# An antibody Fv against a YCII-related domain

The starting design was an antibody Fv, modelled with its heavy domain (VH) across a helical face of the target and its light domain (VL) against an adjoining loop. The target was a YCII-related domain-containing protein from Pseudomonadota, possibly just one domain of it.

Target: MRWVAIFEPMPQMHAIREQFEPAHLAYLRANQKEILLAGGLRENESAPFGGGLWVLAEMSKARAVELVEQDPYFIHSKRGYKLLQWGKALQEISVTL

Starting design: VH: QVQLVQSGAEVKKPGSSVKVSCKASGGSFSKHRLSWVRQAPGQGLEWMGWILAPIGMTNYAQKFQGRVIITADESSNTAYMELNSLKSEDTAVYYCAKFGGPVSADSGDHILGALDIWGQGTMVTVSS VL: DIVLTQTPLSLPVSLGDQASISCRSSQSLVSSNGTTYLHWYLQKPGQSPKLLIYKASNRLSGVPDRFSGSGSGTDFTLKISRVEAEDLGVYFCSQDLQSPPITFGAGTKLELK

In silico complex, binder last:
Amino acid sequence: MRWVAIFEPMPQMHAIREQFEPAHLAYLRANQKEILLAGGLRENESAPFGGGLWVLAEMSKARAVELVEQDPYFIHSKRGYKLLQWGKALQEISVTL
Amino acid sequence: QVQLVQSGAEVKKPGSSVKVSCKASGGSFSKHRLSWVRQAPGQGLEWMGWILAPIGMTNYAQKFQGRVIITADESSNTAYMELNSLKSEDTAVYYCAKFGGPVSADSGDHILGALDIWGQGTMVTVSS
Amino acid sequence: DIVLTQTPLSLPVSLGDQASISCRSSQSLVSSNGTTYLHWYLQKPGQSPKLLIYKASNRLSGVPDRFSGSGSGTDFTLKISRVEAEDLGVYFCSQDLQSPPITFGAGTKLELK
Repeated sequence: MRWVAIFEPMPQMHAIREQFEPAHLAYLRANQKEILLAGGLRENESAPFGGGLWVLAEMSKARAVELVEQDPYFIHSKRGYKLLQWGKALQEISVTL
Repeated sequence: QVQLVQSGAEVKKPGSSVKVSCKASGGSFSKHRLSWVRQAPGQGLEWMGWILAPIGMTNYAQKFQGRVIITADESSNTAYMELNSLKSEDTAVYYCAKFGGPVSADSGDHILGALDIWGQGTMVTVSS
Repeated sequence: DIVLTQTPLSLPVSLGDQASISCRSSQSLVSSNGTTYLHWYLQKPGQSPKLLIYKASNRLSGVPDRFSGSGSGTDFTLKISRVEAEDLGVYFCSQDLQSPPITFGAGTKLELK
């Protein structure tokens, strides 16, 4: 059962991204078999990235929370997030992003 | 259950360095952060820093920035804390302590922010 | 840094008494995610600290139900409904809302009268 993590924007995230982005990217790379997609969210091209979205592999809820809450961005922000089960609509189609 | 076993007591002179080891047995700390916490005789607990072992990311208390180095060797399941430029005020028991993990598979409840397993402590005495 | 102030620093009791230990934080320990980042430890004489309560009110597995934690925001309490000899030692509150640094209260020594 796959999960989606949707990260709430917060004003401090700009500073946290500046300081911890290298560690965050290292964390994503180390967990790339479980954190399948990760990216920032923004309102439009002129807005800063404030939120984020992850698509996780099949795992327990406990593992999904563990992955989210050990991310350097979470450790240093304690930002809110939603963790929702996600169903891929077209199972047979692979997408490269 | 994971156990943390630390290296033995040390007596050091001011200006020297100490490196304390912390070996995990019965499991691994490689998924979770590991902290070092010290306790001066008759005093409270003082957090020194943590390491997120998979990526080698460290965070130190500002007081120790520049003097402390925390490392982990995943192959030996061992973490290290090195404290340089020792002073008499550094006389303390030094603990390694592991951050906890999930409480159950399906609840999302966890102890990732608390230190659930502690080593036995290593006494470091700094005297002239 | 978040300062945690524990009261009392020493709490003399008789076995069977109820004990109450306060921890006050210099700022709220509740994040925007709704979690309270306050934990309680017991250090018995000659031993390492042991985690008792996580996230203000959750007992770690194996901790007797005579221990209870409560509070939110900046004001927290650990209660022991009937003190037993094995409960004696120093109790520390701790926060990890900010890390770095994790901070601890100065401790409350629970001791026999």

Nothing was measured here: every structure and every outcome came from computational prediction. Numbering runs sequentially along each chain.

Let's begin with the contacts. VH L52, I55 and M57 covered a patch around target A23, Y27 and P72, while VH R33 and W50 leaned on target I75. VH H32 and H110 hydrogen-bonded to target E66 and E69, respectively, and VL S31, N33, Y37, D96 and L97 gathered around target K78. Each step modified the best design so far, the parent sequence.

## Step 1: VH P54Q/A105E

With VH P54Q/A105E, the modelled interface improved. VH P54 had made no lasting contact, whereas glutamine reached target A30 and hydrogen-bonded to target N31. VH E105 kept alanine's backbone bond to target A62 and added a hydrogen bond to target S60. Either longer, polar side chain could have helped, and both entered the parent sequence.

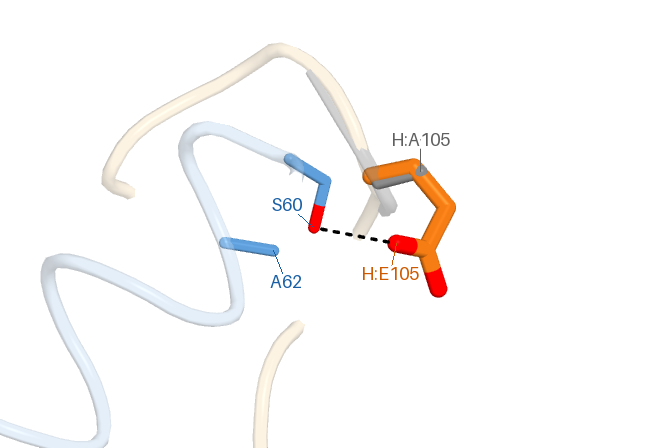
VH A105E beside target S60 and A62, with the old side chain gray, the new one orange and target residues blue. These views use one predicted model apiece and draw its polar contacts as dashes; some don't hold up in repeat predictions, and the text doesn't count them.

## Step 2: VH S107I, VL N33T

Predicted affinity was lower for VH S107I with VL N33T. VH position 107 only grazed the target either way. The shorter VL T33 rested on target G80 but lost asparagine's hydrogen bond to the target K78 backbone, and VL S31 lost its bond there too. The pair was dropped.

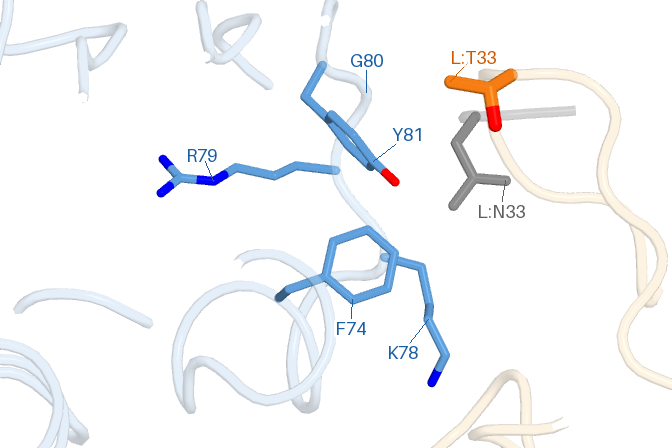
VL N33T near target F74, K78, R79, G80 and Y81.

## Step 3: VH H32Q/H110D

VH H32Q/H110D left predicted affinity about level. Glutamine preserved the hydrogen bond to target E66, while aspartate replaced the bond to target E69 with a nearby like charge. We might have expected a penalty; perhaps new contacts, including one from the VL S99 backbone to target H76, compensated. The parent sequence stayed.

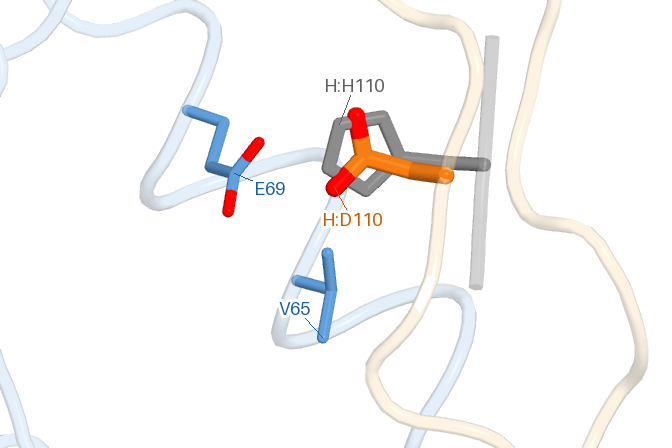
VH H110D with target V65 and E69.

## Step 4: VH G101D, VL D96T

The modelled interface deteriorated sharply with VH G101D and VL D96T. VL T96 still bonded to target K78 through its backbone. But aspartate at VH 101 put negative charge beside target E66, and VH H110 lost hold of target E69. Repulsion, or the loss of glycine's flexibility, may have disturbed CDR-H3. Neither substitution was kept.

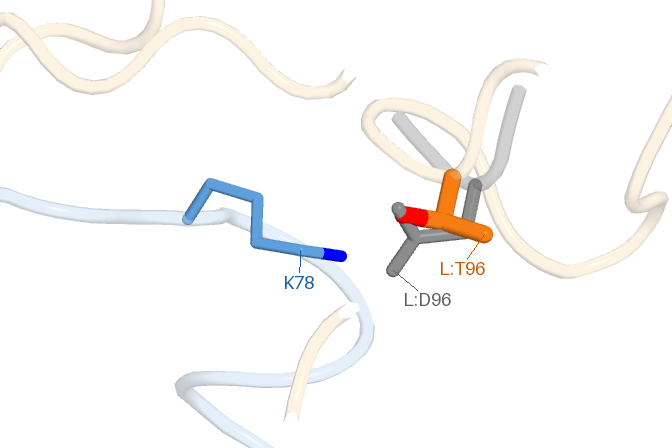
VL D96T beside target K78.

## Step 5: VH L52F

VH L52F was predicted to stabilize the complex. Leucine had lain against target Y27; phenylalanine also reached target Q70, suggesting that the broader ring filled this patch better. VH I55 gained target P72 and VH K31 no longer sat close to the like-charged target R63, although VH W50 lost target I75. This became the parent sequence.

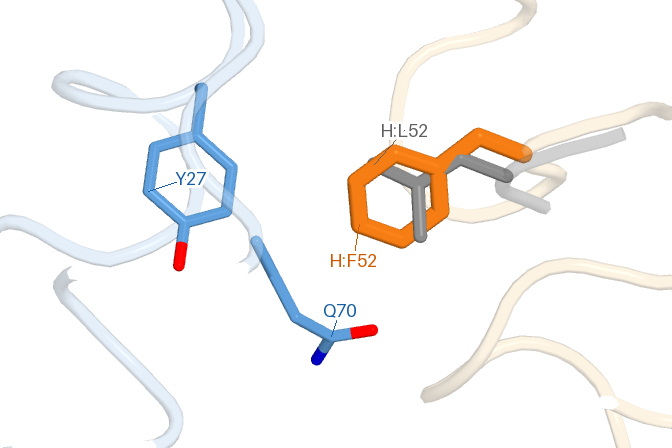
VH L52F with target Y27 and Q70.

## Step 6: VH H110F, VL L97F

Combining VH H110F with VL L97F was expected to reduce affinity, and we leave both behind. VL F97 retained leucine's contacts with target K78. VH F110, unable to hydrogen-bond, shifted from target E69 to E66, which VH P102 and L112 stopped touching. VL S31 also lost its bond to target K78, and new CDR-L1 bonds evidently did not compensate.

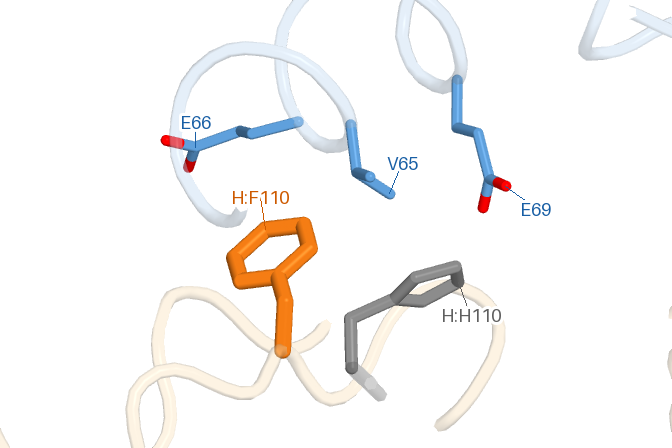
VH H110F near target V65, E66 and E69.

## Step 7: VH H32S/D106E

The modelled interface held steady under VH H32S/D106E, so the parent sequence stood. Serine gave up the hydrogen bond to target E66, and either acid at VH 106 merely brushed target K61. That histidine bond therefore seemed dispensable.

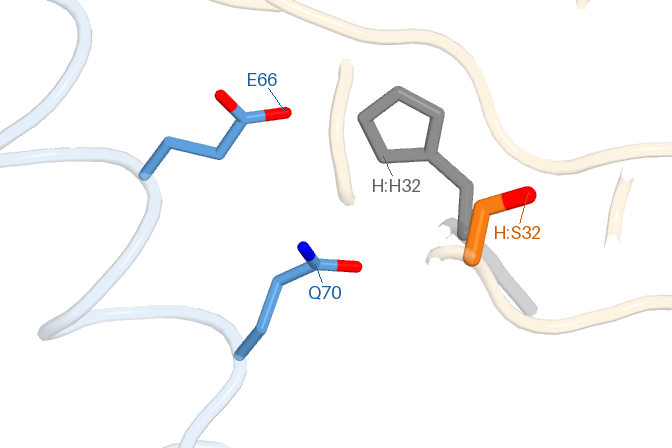
VH H32S with target E66 and Q70.

## Step 8: VH S104N, VL S99E

For VH S104N with VL S99E, predicted affinity was higher, and both were carried forward. The contacts offered little explanation. VH N104, like serine, only skimmed target A62, and VL L97 lost its backbone bond to target K78. VL E99 added a faint contact with that lysine, so charge attraction was possible, though no salt bridge appeared.

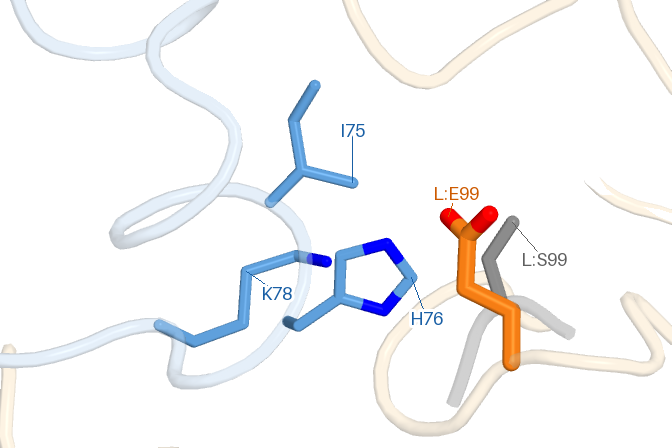
VL S99E near target I75, H76 and K78.

## Step 9: VH L112T, VL N33V

VH L112T with VL N33V was predicted to destabilize the complex and was discarded. Threonine traded leucine's packing against target E66 and Q70 for a hydrogen bond to target E69. Valine, which has no polar side-chain group, lay against target G80, and the VL 31 and 33 bonds to target K78 disappeared. A new salt bridge from VL D96 to that lysine was apparently insufficient.

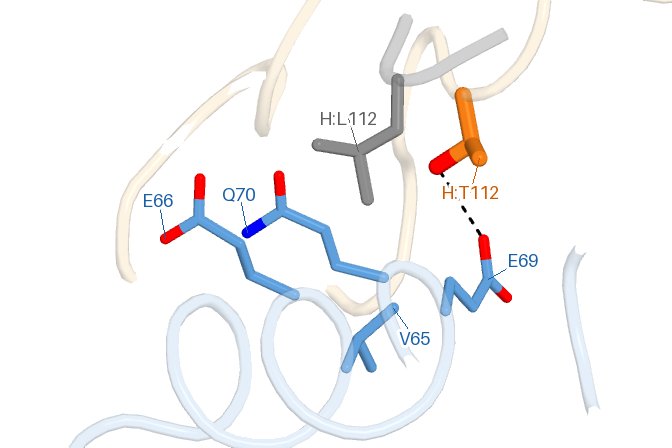
VH L112T among target V65, E66, E69 and Q70.

## Step 10: VH S107I, VL Y37S

When VH S107I was paired with VL Y37S, the modelled interface deteriorated. Isoleucine again hardly met target K61. Tyrosine had supported target K78, whereas the small serine made no stable contact, and the VL S31 bond vanished. Lost packing seemed the likelier cause, though VH S107I was never tested alone. The parent sequence remained.

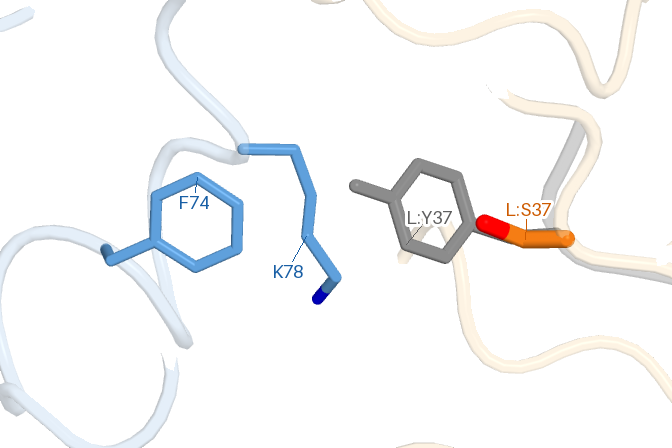
VL Y37S near target F74 and K78.

## Step 11: VH F52W/E105P

Predicted affinity fell with VH F52W/E105P, and neither was retained. Tryptophan added contact with target P72, but VH I55 lost it, and the VH H32 and Q54 hydrogen bonds broke. Proline, lacking a backbone NH and a polar side chain, forfeited the bonds to target A62 and S60. An oversized ring, the proline, or both could have been responsible.

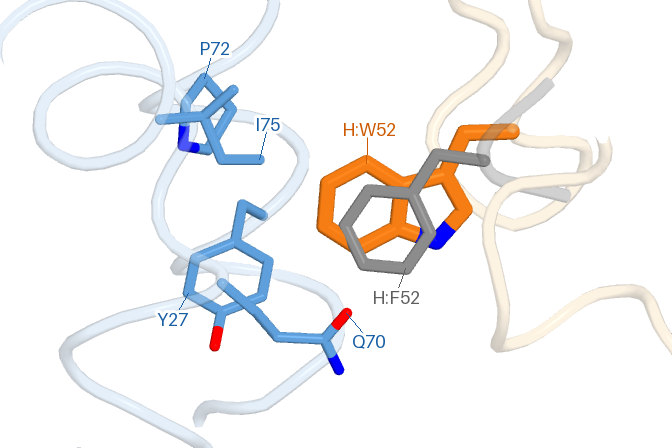
VH F52W with target Y27, Q70, P72 and I75.

## Step 12: VL S31P/D96S

VL S31P/D96S was expected to reduce affinity. Proline still touched target K78 but could not replace serine's hydrogen bond to its backbone. VL S96 kept its own backbone bond while removing a negative charge near the lysine. Either loss might have mattered, and the pair was set aside.

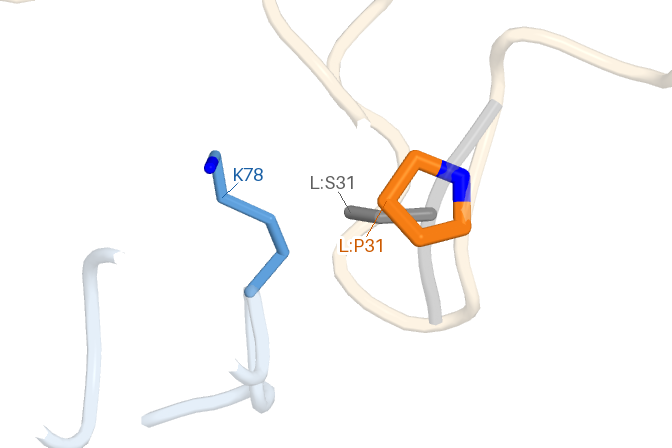
VL S31P beside target K78.

## Step 13: VL L97D

On its own, VL L97D lowered predicted affinity and was rejected. An acid next to target K78 sounds attractive, yet aspartate scarcely reached it, and the VL S31 bond was lost. Leucine probably served better by packing along the lysine's hydrocarbon stem.

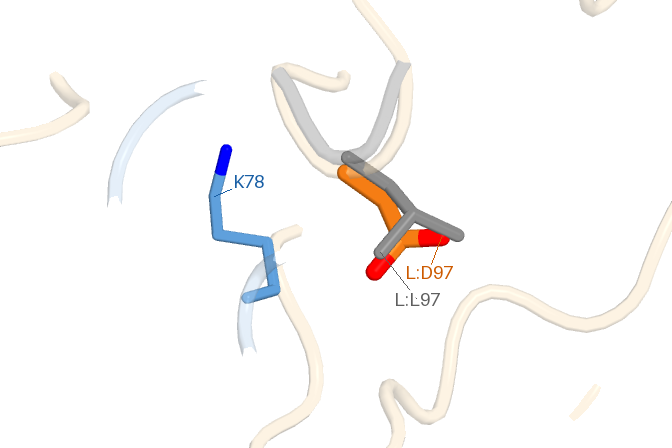
VL L97D beside target K78.

## Step 14: VH P102V, VL Y37I

The modelled interface deteriorated with VH P102V and VL Y37I, leaving the parent sequence in place. Valine kept proline's contact with target A62 but not E66, and VH E105 lost its bond to target S60. Isoleucine could not match tyrosine's reach to target K78, where the VL S31 and N33 bonds also broke. Hydrophobicity alone seemed insufficient at VL 37.

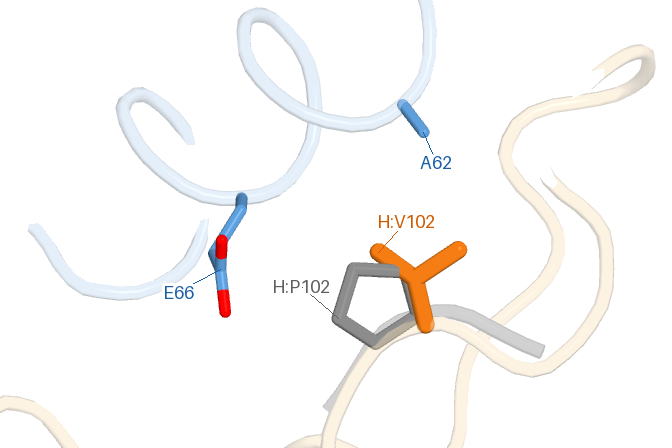
VH P102V with target A62 and E66.

## Step 15: VH F52L/D106N

VH F52L/D106N was predicted to destabilize the complex and went no further. Position 106 stayed marginal beside target K61. Returning to leucine gave up target Q70, and VH I55 lost target P72. This reversed gains from step 5, pointing toward the missing ring, although the lost charge may have contributed.

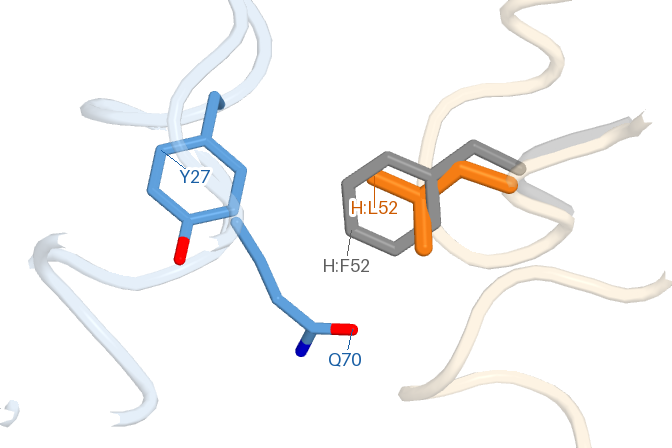
VH F52L with target Y27 and Q70.

## Step 16: VH G108A, VL E99K

With VH G108A and VL E99K, predicted affinity was lower, so both were dropped. Alanine stayed peripheral, but VH E105 lost its bond to target S60, perhaps through a change in loop shape. VL K99 lost glutamate's faint contacts with target I75, H76 and K78, as charge repulsion might suggest.

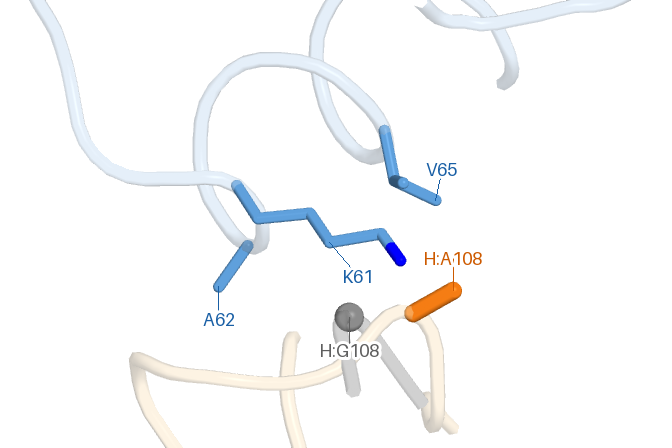
VH G108A near target K61, A62 and V65.

## The resulting design and what this target wants

The best design came from step 8, combining VH L52F/P54Q/S104N/A105E with VL S99E. Its interface was confidently modelled, and its predicted affinity was far higher than at the start.

Final design: VH: QVQLVQSGAEVKKPGSSVKVSCKASGGSFSKHRLSWVRQAPGQGLEWMGWIFAQIGMTNYAQKFQGRVIITADESSNTAYMELNSLKSEDTAVYYCAKFGGPVNEDSGDHILGALDIWGQGTMVTVSS VL: DIVLTQTPLSLPVSLGDQASISCRSSQSLVSSNGTTYLHWYLQKPGQSPKLLIYKASNRLSGVPDRFSGSGSGTDFTLKISRVEAEDLGVYFCSQDLQEPPITFGAGTKLELK

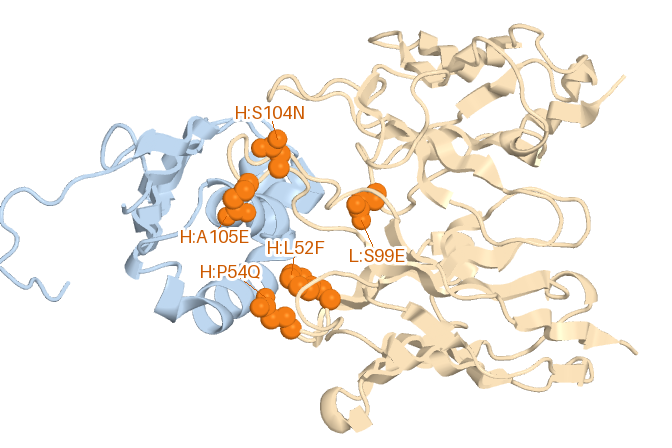
The whole final complex, with the target pale blue, the binder pale orange and side chains differing from the start as orange spheres.

So what did the predictions favor? Over target Y27, Q70 and P72, they favored phenylalanine at VH 52, flanked by hydrophobic VH I55 and M57. At the edges they favored polar reach, from VH Q54 to target N31 and from VH E105 to target S60, with the latter's backbone free to bond to target A62. Along the acidic helix, VH P102 and L112 supplied packing, while the VH H32 and H110 hydrogen bonds appeared more negotiable.

Around target K78, they favored small hydrogen-bonding residues at VL 31 and 33, an aromatic ring at VL 37, hydrophobic packing at VL 97, and possibly acids at VL 96 and 99. Every variant that lost the VL S31 bond fared worse.

The predictions argued against aspartate at VL 97 and, less directly because those substitutions came in pairs, against proline at VH 105 or VL 31, lysine at VL 99, and an acid at VH 101 facing target E66.